The target was a GerMN domain-containing protein from Actinomadura.

Target sequence: MTGRDELADREHPPNTLYLVREGRLVPVRRPGVEDDRLLVFRQLRSGPTEEERNRGMTSAVPEALKVGFDEAGVRVDASGERPLPRPALAQLACTVTTLPGVKGIEVADGTPDPPAYTCADFPDLR

Starting nanobody, numbered sequentially along the chain: QVQLQESGGGLVQAGGSLRLSCAASGTIFSNYNMGWYRQAPGKERELVAGITSLGGTRYADSVKSRFTISRDNAKNTVYLQMNSLKPEDTAVYYCAARYKTERGNYYWGQGTQVTVSS

Predicted complex (target, then binder):
Amino acid sequence: MTGRDELADREHPPNTLYLVREGRLVPVRRPGVEDDRLLVFRQLRSGPTEEERNRGMTSAVPEALKVGFDEAGVRVDASGERPLPRPALAQLACTVTTLPGVKGIEVADGTPDPPAYTCADFPDLR
Amino acid sequence: QVQLQESGGGLVQAGGSLRLSCAASGTIFSNYNMGWYRQAPGKERELVAGITSLGGTRYADSVKSRFTISRDNAKNTVYLQMNSLKPEDTAVYYCAARYKTERGNYYWGQGTQVTVSS
């Protein structure tokens, strides 16, 4: 009996990330790790859990997503893929609002003036 | 329609400094990515510095550490602080604006001349 593993995570507040259900963004909880702001994006890349899928949740965020941080917030790059679909942009832009001090995302496009999104830019999905 | 008016250009000795301003009207300024471009005689217009609606900044390699872009959304103004100016910085400087989520649809100012004498 190794029940101690479930007690080891009480010091890590959960992450909140956004998935899609019936065409709308839905917040979900995942285990968090202190001082790892990139974990929530790895969790987004992994998509819905089996339980979340059973509740009708989907994700448009690609597995190939690359994420970095700068002074303005989160820089997102899905190199070698088609442009990010609008639901993926919404998931990312709203997920970053759960990170302290982050207002939105910038989508790397090879130019010095990348498109920028906030969660408020997706009222149709909220 | 977005309208952009640059100011602050002029003649300056090498090693000197200038501050360019660009006032924007006709839109909600905070929704725009702003930038400074320059064009020297016989050359193509090139990016100098950009600042997104989120405050993210980008610089051409030739101006990094010498130039600083900033914005004041309350005044609908973007600035370019140019320090340690070199004769190679001589050009017409243009303010540019693009809606934050768009690609390729720039509004341009009339330009302001910067001349750096050796």

Every structure and binding outcome described here was computed, and none was measured.

## Candidate 1: T52K

T52K, in CDR2, was predicted to improve binding. Threonine had hydrogen-bonded to target E106 and packed against it and P114. Lysine formed a salt bridge with E106 instead, a charge pairing that plausibly explained the gain. The pose also shifted: binder R58 gained a salt bridge with target D113, while binder N33 lost its hydrogen bonds. This design became the current lead.

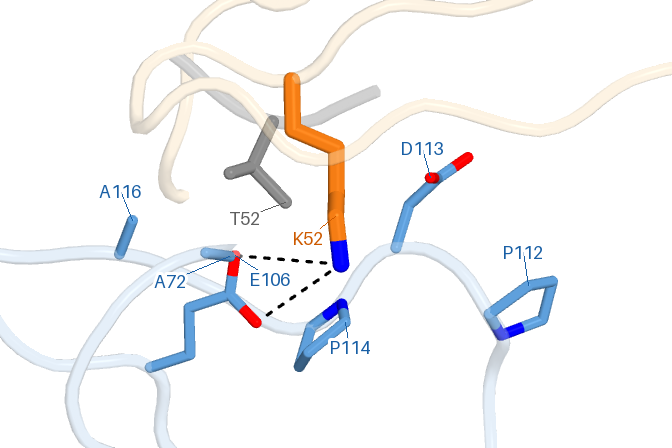
T52K near target E106, D113 and P114, with the old side chain in gray, the new one in orange and target residues in blue. Dashes in these pictures mark polar contacts in a single prediction; a bond that most other predictions lack is treated as absent in the text.

## Candidate 2: K52D + G56R + R103L + Y106Q

With K52D + G56R in CDR2 and R103L + Y106Q in CDR3, the design ranked far lower, and no reliable pose emerged. Aspartate at 52 would have faced target E106 with a like charge, and leucine replaced an arginine that had rested on target T111. Repulsion was a plausible cause, but the four changes could not be separated.

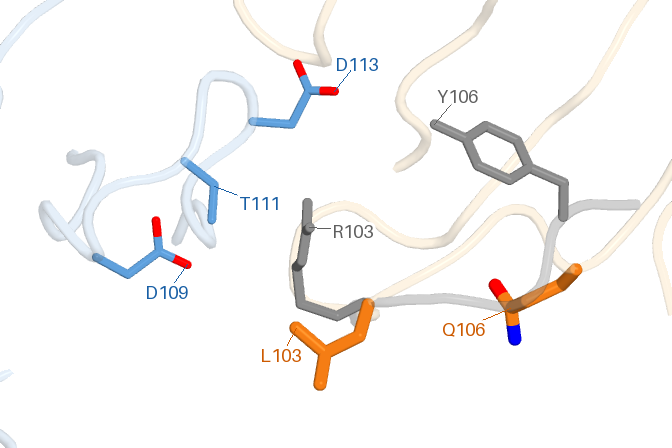
R103L + Y106Q overlaid on the lead's pose, with target D109, T111 and D113.

## Candidate 3: K100L

K100L, in CDR3, was predicted to bind far more weakly. Lysine had paired its backbone with target A116 and formed a salt bridge with D121. Leucine could offer the same backbone but no charge, and the model no longer placed the binder with confidence, suggesting that the salt bridge was an anchor.

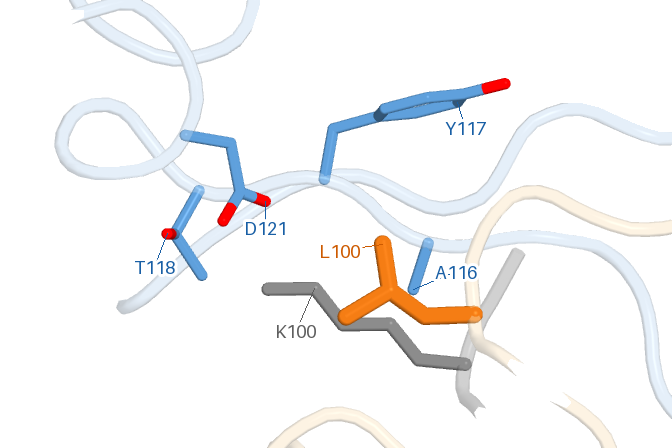
K100L with target A116, Y117 and D121.

## Candidate 4: L54N

The CDR2 change L54N was far inferior by the score. Leucine had lain against target A72, G104, I105 and A116, a largely nonpolar patch. Polar asparagine, which is costly to bury without hydrogen-bond partners, probably suited it poorly, and the pose became uncertain.

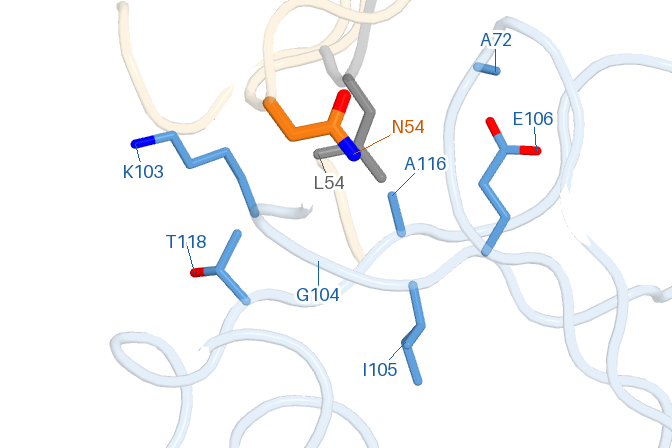
L54N with target A72, G104, I105 and A116.

## Candidate 5: G56Y + R58W + R98K + K100E

Combining G56Y + R58W in CDR2 with R98K + K100E in CDR3 was predicted to impair binding severely, leaving no dependable pose. Both replaced arginines had formed salt bridges with target D113, and glutamate at 100 reversed the charge facing target D121. That reversal was a likely contributor, though it was not isolated.

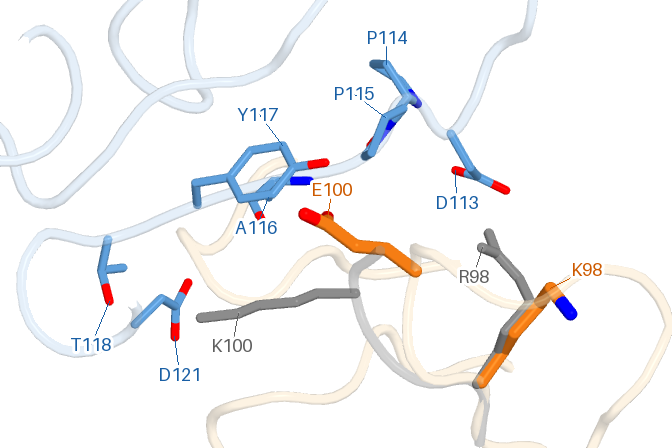
K100E + R98K overlaid on the lead's pose, with target D113, A116 and D121.

## Candidate 6: K100R

K100R was predicted to bind more tightly. Arginine kept the backbone pairing with target A116 and the salt bridge with D121, and added a hydrogen bond to the A116 backbone. Its guanidinium group, richer in hydrogen-bond donors than lysine's amine, may have served both partners better. Binder Y106 also gained a hydrogen bond to target D113. The current lead now carried T52K + K100R.

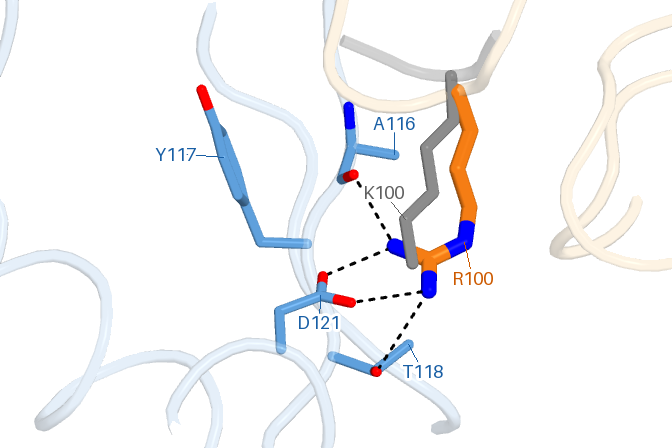
K100R with target A116, T118 and D121.

## Candidate 7: L54F

L54F ranked far lower. Phenylalanine kept leucine's contacts with target G104, A116 and T118 and added K103. Nearby, binder K52 traded a hydrogen bond to the target P112 backbone for a salt bridge with D113, and binder R58 came off P112. These contacts did not explain so large a drop.

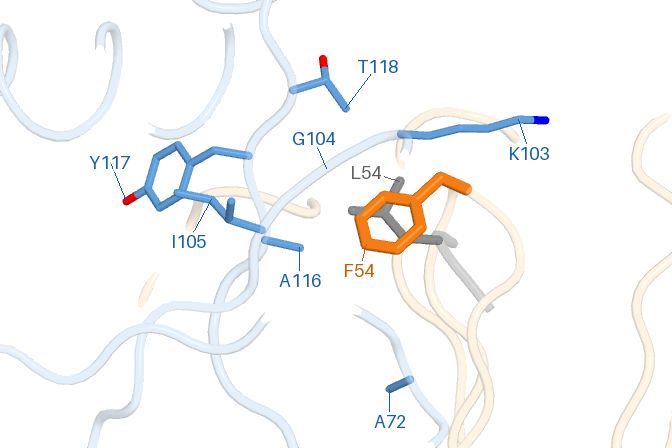
L54F with target K103, G104, A116 and T118.

## Candidate 8: S53V + L54F + R58Y + G104D

Together, S53V + L54F + R58Y in CDR2 and G104D in CDR3 were superior by the score. This time F54 formed a backbone hydrogen bond with target A72 and packed against A72, G73, K103 through E106, A116 and T118. Y58 lay on target P112, as arginine had, and also on D113, while binder K52 gained a salt bridge with target D70. V53 only grazed target A116, and D104 made no lasting contact.

Since L54F alone had ranked far lower, the ring apparently needed one or more of its companions, but no single change could be credited. All four were carried into the current lead.

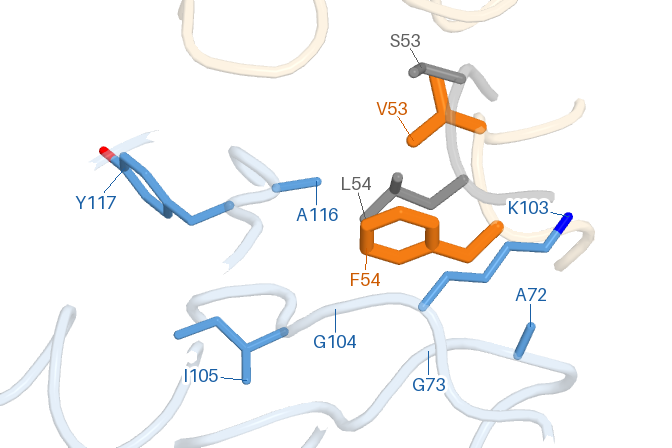
L54F + S53V with target A72, G73, G104, I105 and A116.

## Candidate 9: G55A

G55A, in CDR2, was predicted to weaken binding. Glycine had brushed target E71, and alanine merely brushed A72. However, neighbouring F54 lost its backbone bond to target A72 and its packing on G73, and K52 lost its bridge to target D70. Glycine may have permitted a loop shape that even a methyl group disturbed.

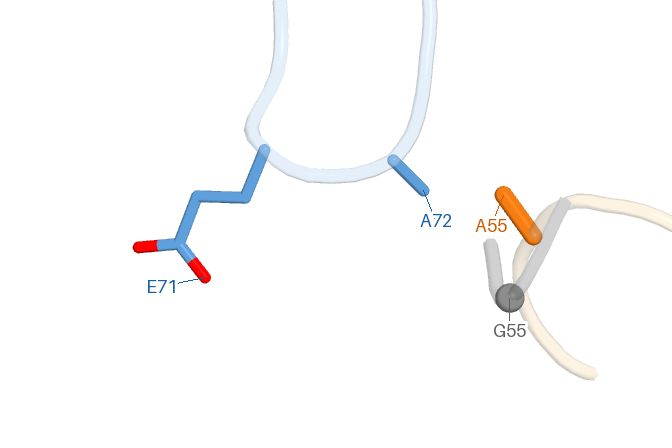
G55A with target E71 and A72.

## Candidate 10: F54S + G55V + R100E + Y106F

The design bearing F54S + G55V + R100E + Y106F was far inferior by the score and had no trustworthy pose. It gave up the broad packing of F54, the flexibility of G55, the positive charge facing target D121 and the tyrosine's hydrogen bond to target D113. Any of these losses could have contributed.

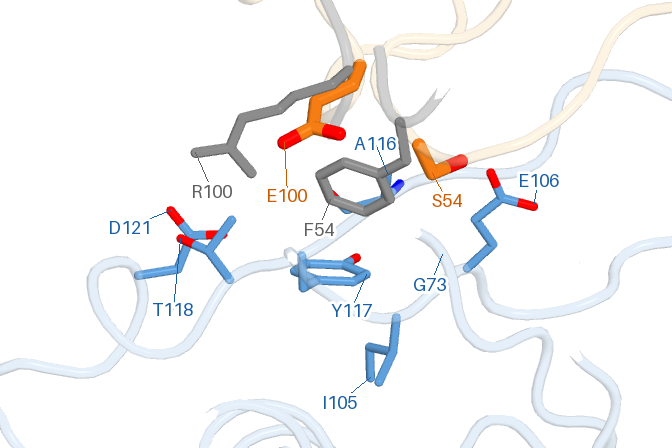
F54S + R100E overlaid on the lead's pose, with target G73, I105, A116 and D121.

## Candidate 11: S30D + K52S + Y58R + E102G

S30D + K52S + Y58R + E102G, spread over all three CDRs, was predicted to bind much more weakly. Serine at 52 offered one hydrogen bond to target E106 where lysine had bridged both D70 and E106. Arginine at 58 sat near the like charge of target R75, and binder F54 lost its backbone bond to target A72. Positions 30 and 102 had little or no contact, so the CDR2 changes seemed the likelier causes.

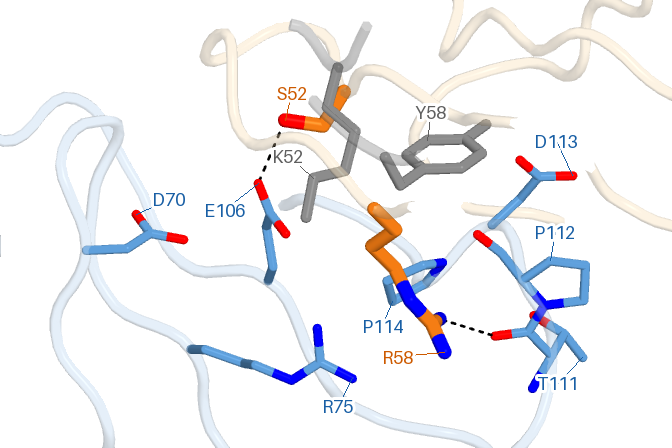
K52S + Y58R with target D70, R75, E106 and P114.

## Candidate 12: G55K

With G55K, the design ranked lower. Glycine had lain beside target E71, yet lysine found no steady partner. As with alanine, the links from binder K52 to target D70 and from binder F54 to the target A72 backbone disappeared, again suggesting that loop shape mattered here.

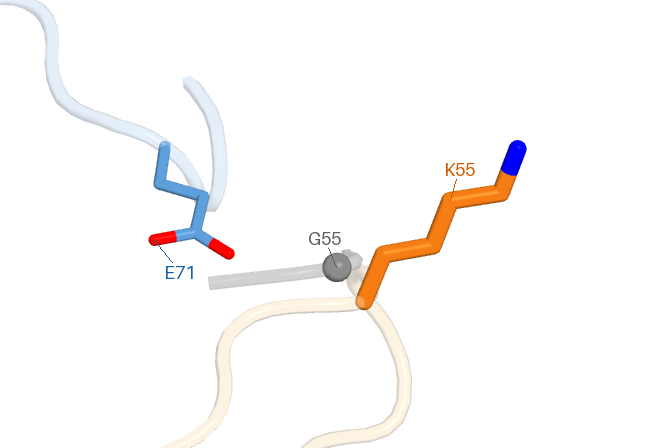
G55K with target E71.

## Candidate 13: K52S + F54L + R103P + N105S

Predicted binding was greatly impaired by K52S + F54L + R103P + N105S, and the binder could not be placed reliably. The changes removed the lysine that paired with target D70 and E106, shrank the side chain at 54 and eliminated the arginine bridging to target D109. N105 had made no stable contact. Leucine at 54 had served in earlier leads, so it was unlikely to be the whole explanation.

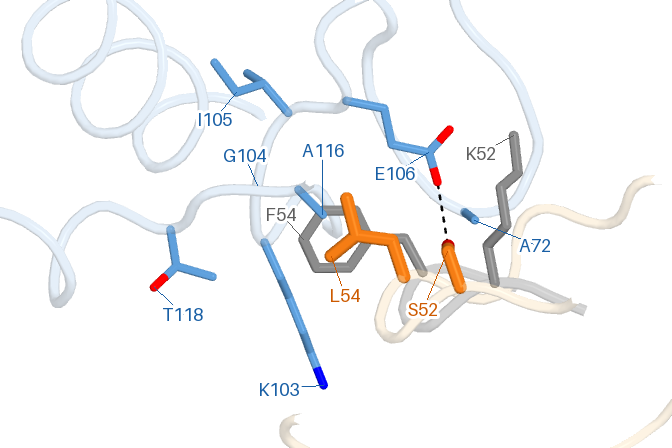
F54L + K52S with target A72, G104, E106 and A116.

## Candidate 14: S30D + K52W + Y58R + Y106R

S30D + K52W + Y58R + Y106R ranked far below the current lead. Tryptophan at 52 only skimmed target R75 and E106, and binder F54 lost its hold on target A72 and G73. Binder R58 and R106 formed salt bridges with target E106 and D113 respectively, though R58 also lay close to target R75. These new pairings apparently could not make up for the disruption in CDR2.

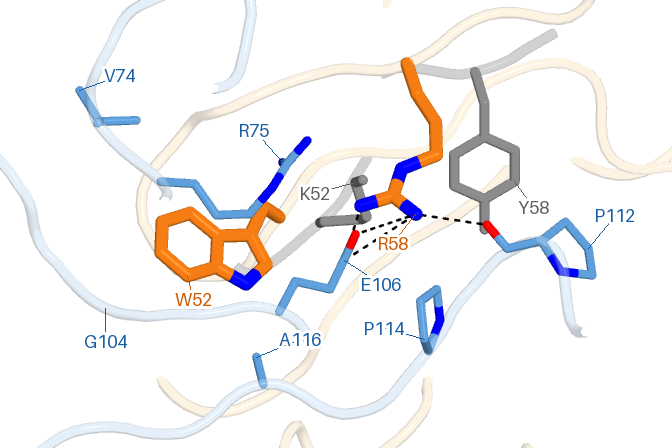
K52W + Y58R with target R75, E106 and P112.

## Candidate 15: V53Y + G55P + Y58W + R100L

For V53Y + G55P + Y58W + R100L, the prediction was much weaker binding, without a credible pose. Larger rings entered at 53 and 58, near target A116 and P112, and proline constrained the loop at 55. Leucine at 100 again removed the charge facing target D121, which alone had been enough to unsettle an earlier lead.

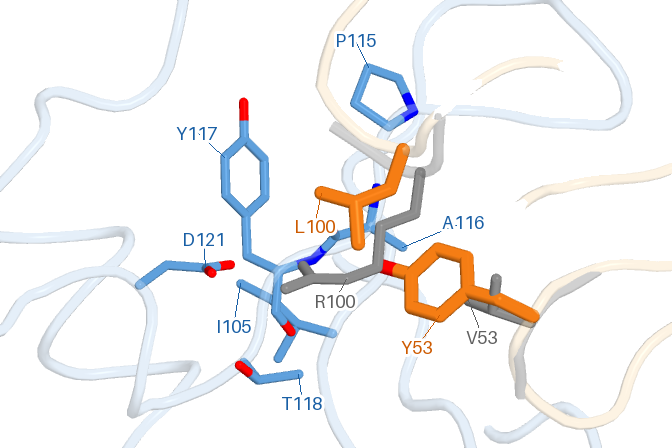
R100L + V53Y overlaid on the lead's pose, with target A116, Y117 and D121.

## Candidate 16: F54M

F54M was inferior by the score. Methionine still packed against target A72, G104, E106 and A116, but lost G73, K103, I105, T118 and the backbone bond to A72. Binder K52 also lost its bridge to target D70. The flexible chain probably covered this patch less fully than the flat ring.

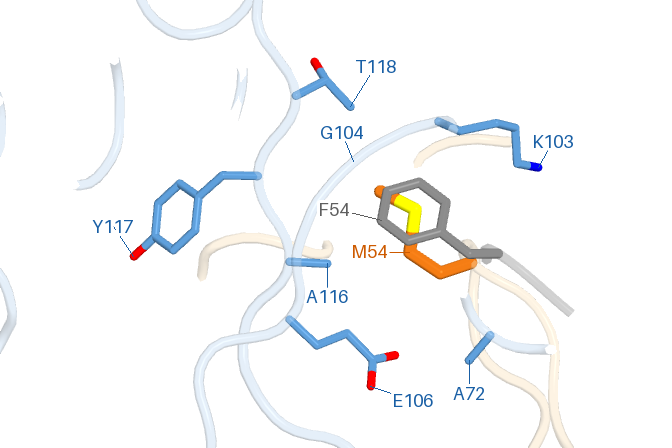
F54M with target A72, G104, E106 and A116.

## The final design and what the target favored

The best design was candidate 8, carrying T52K + S53V + L54F + R58Y + K100R + G104D. It ranked far above the starting nanobody, with a confidently predicted interface.

Final sequence: QVQLQESGGGLVQAGGSLRLSCAASGTIFSNYNMGWYRQAPGKERELVAGIKVFGGTYYADSVKSRFTISRDNAKNTVYLQMNSLKPEDTAVYYCAARYRTERDNYYWGQGTQVTVSS

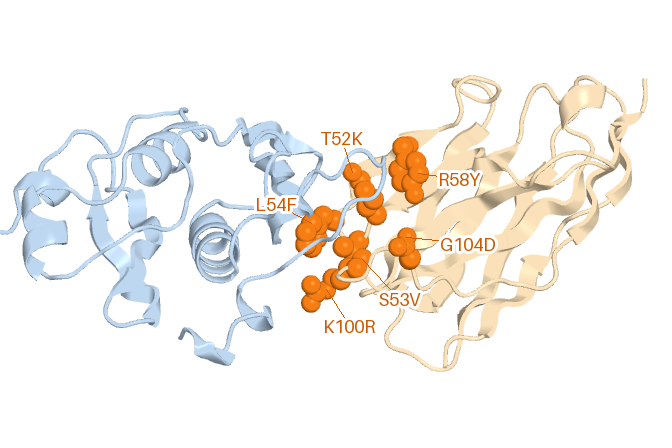
The whole final complex, with the target in pale blue, the binder in pale orange and side chains differing from the start as orange spheres.

The predictions favored positive side chains aimed at the target's acidic residues. The clearest cases were lysine at binder position 52, between target D70 and E106, and arginine at 100, which bridged to target D121 and bonded to the A116 backbone. Binder R98 and R103 paired with target D113 and D109, while binder Y106 hydrogen-bonded to D113 and T101 packed on target Y117, although none of these four was tested alone.

Between the charged sites, the predictions favored a hydrophobic residue at binder position 54, over target G104 and A116. Phenylalanine did best, but only in the company of V53, Y58 and D104, with Y58 covering target P112 and D113. Glycine was preferred at 55.

The models argued against a small polar residue at 54, any of the tested side chains at 55, and loss or reversal of the positive charge at 52 or 100. Extra salt bridges elsewhere did not rescue a design whose CDR2 had lost its fit.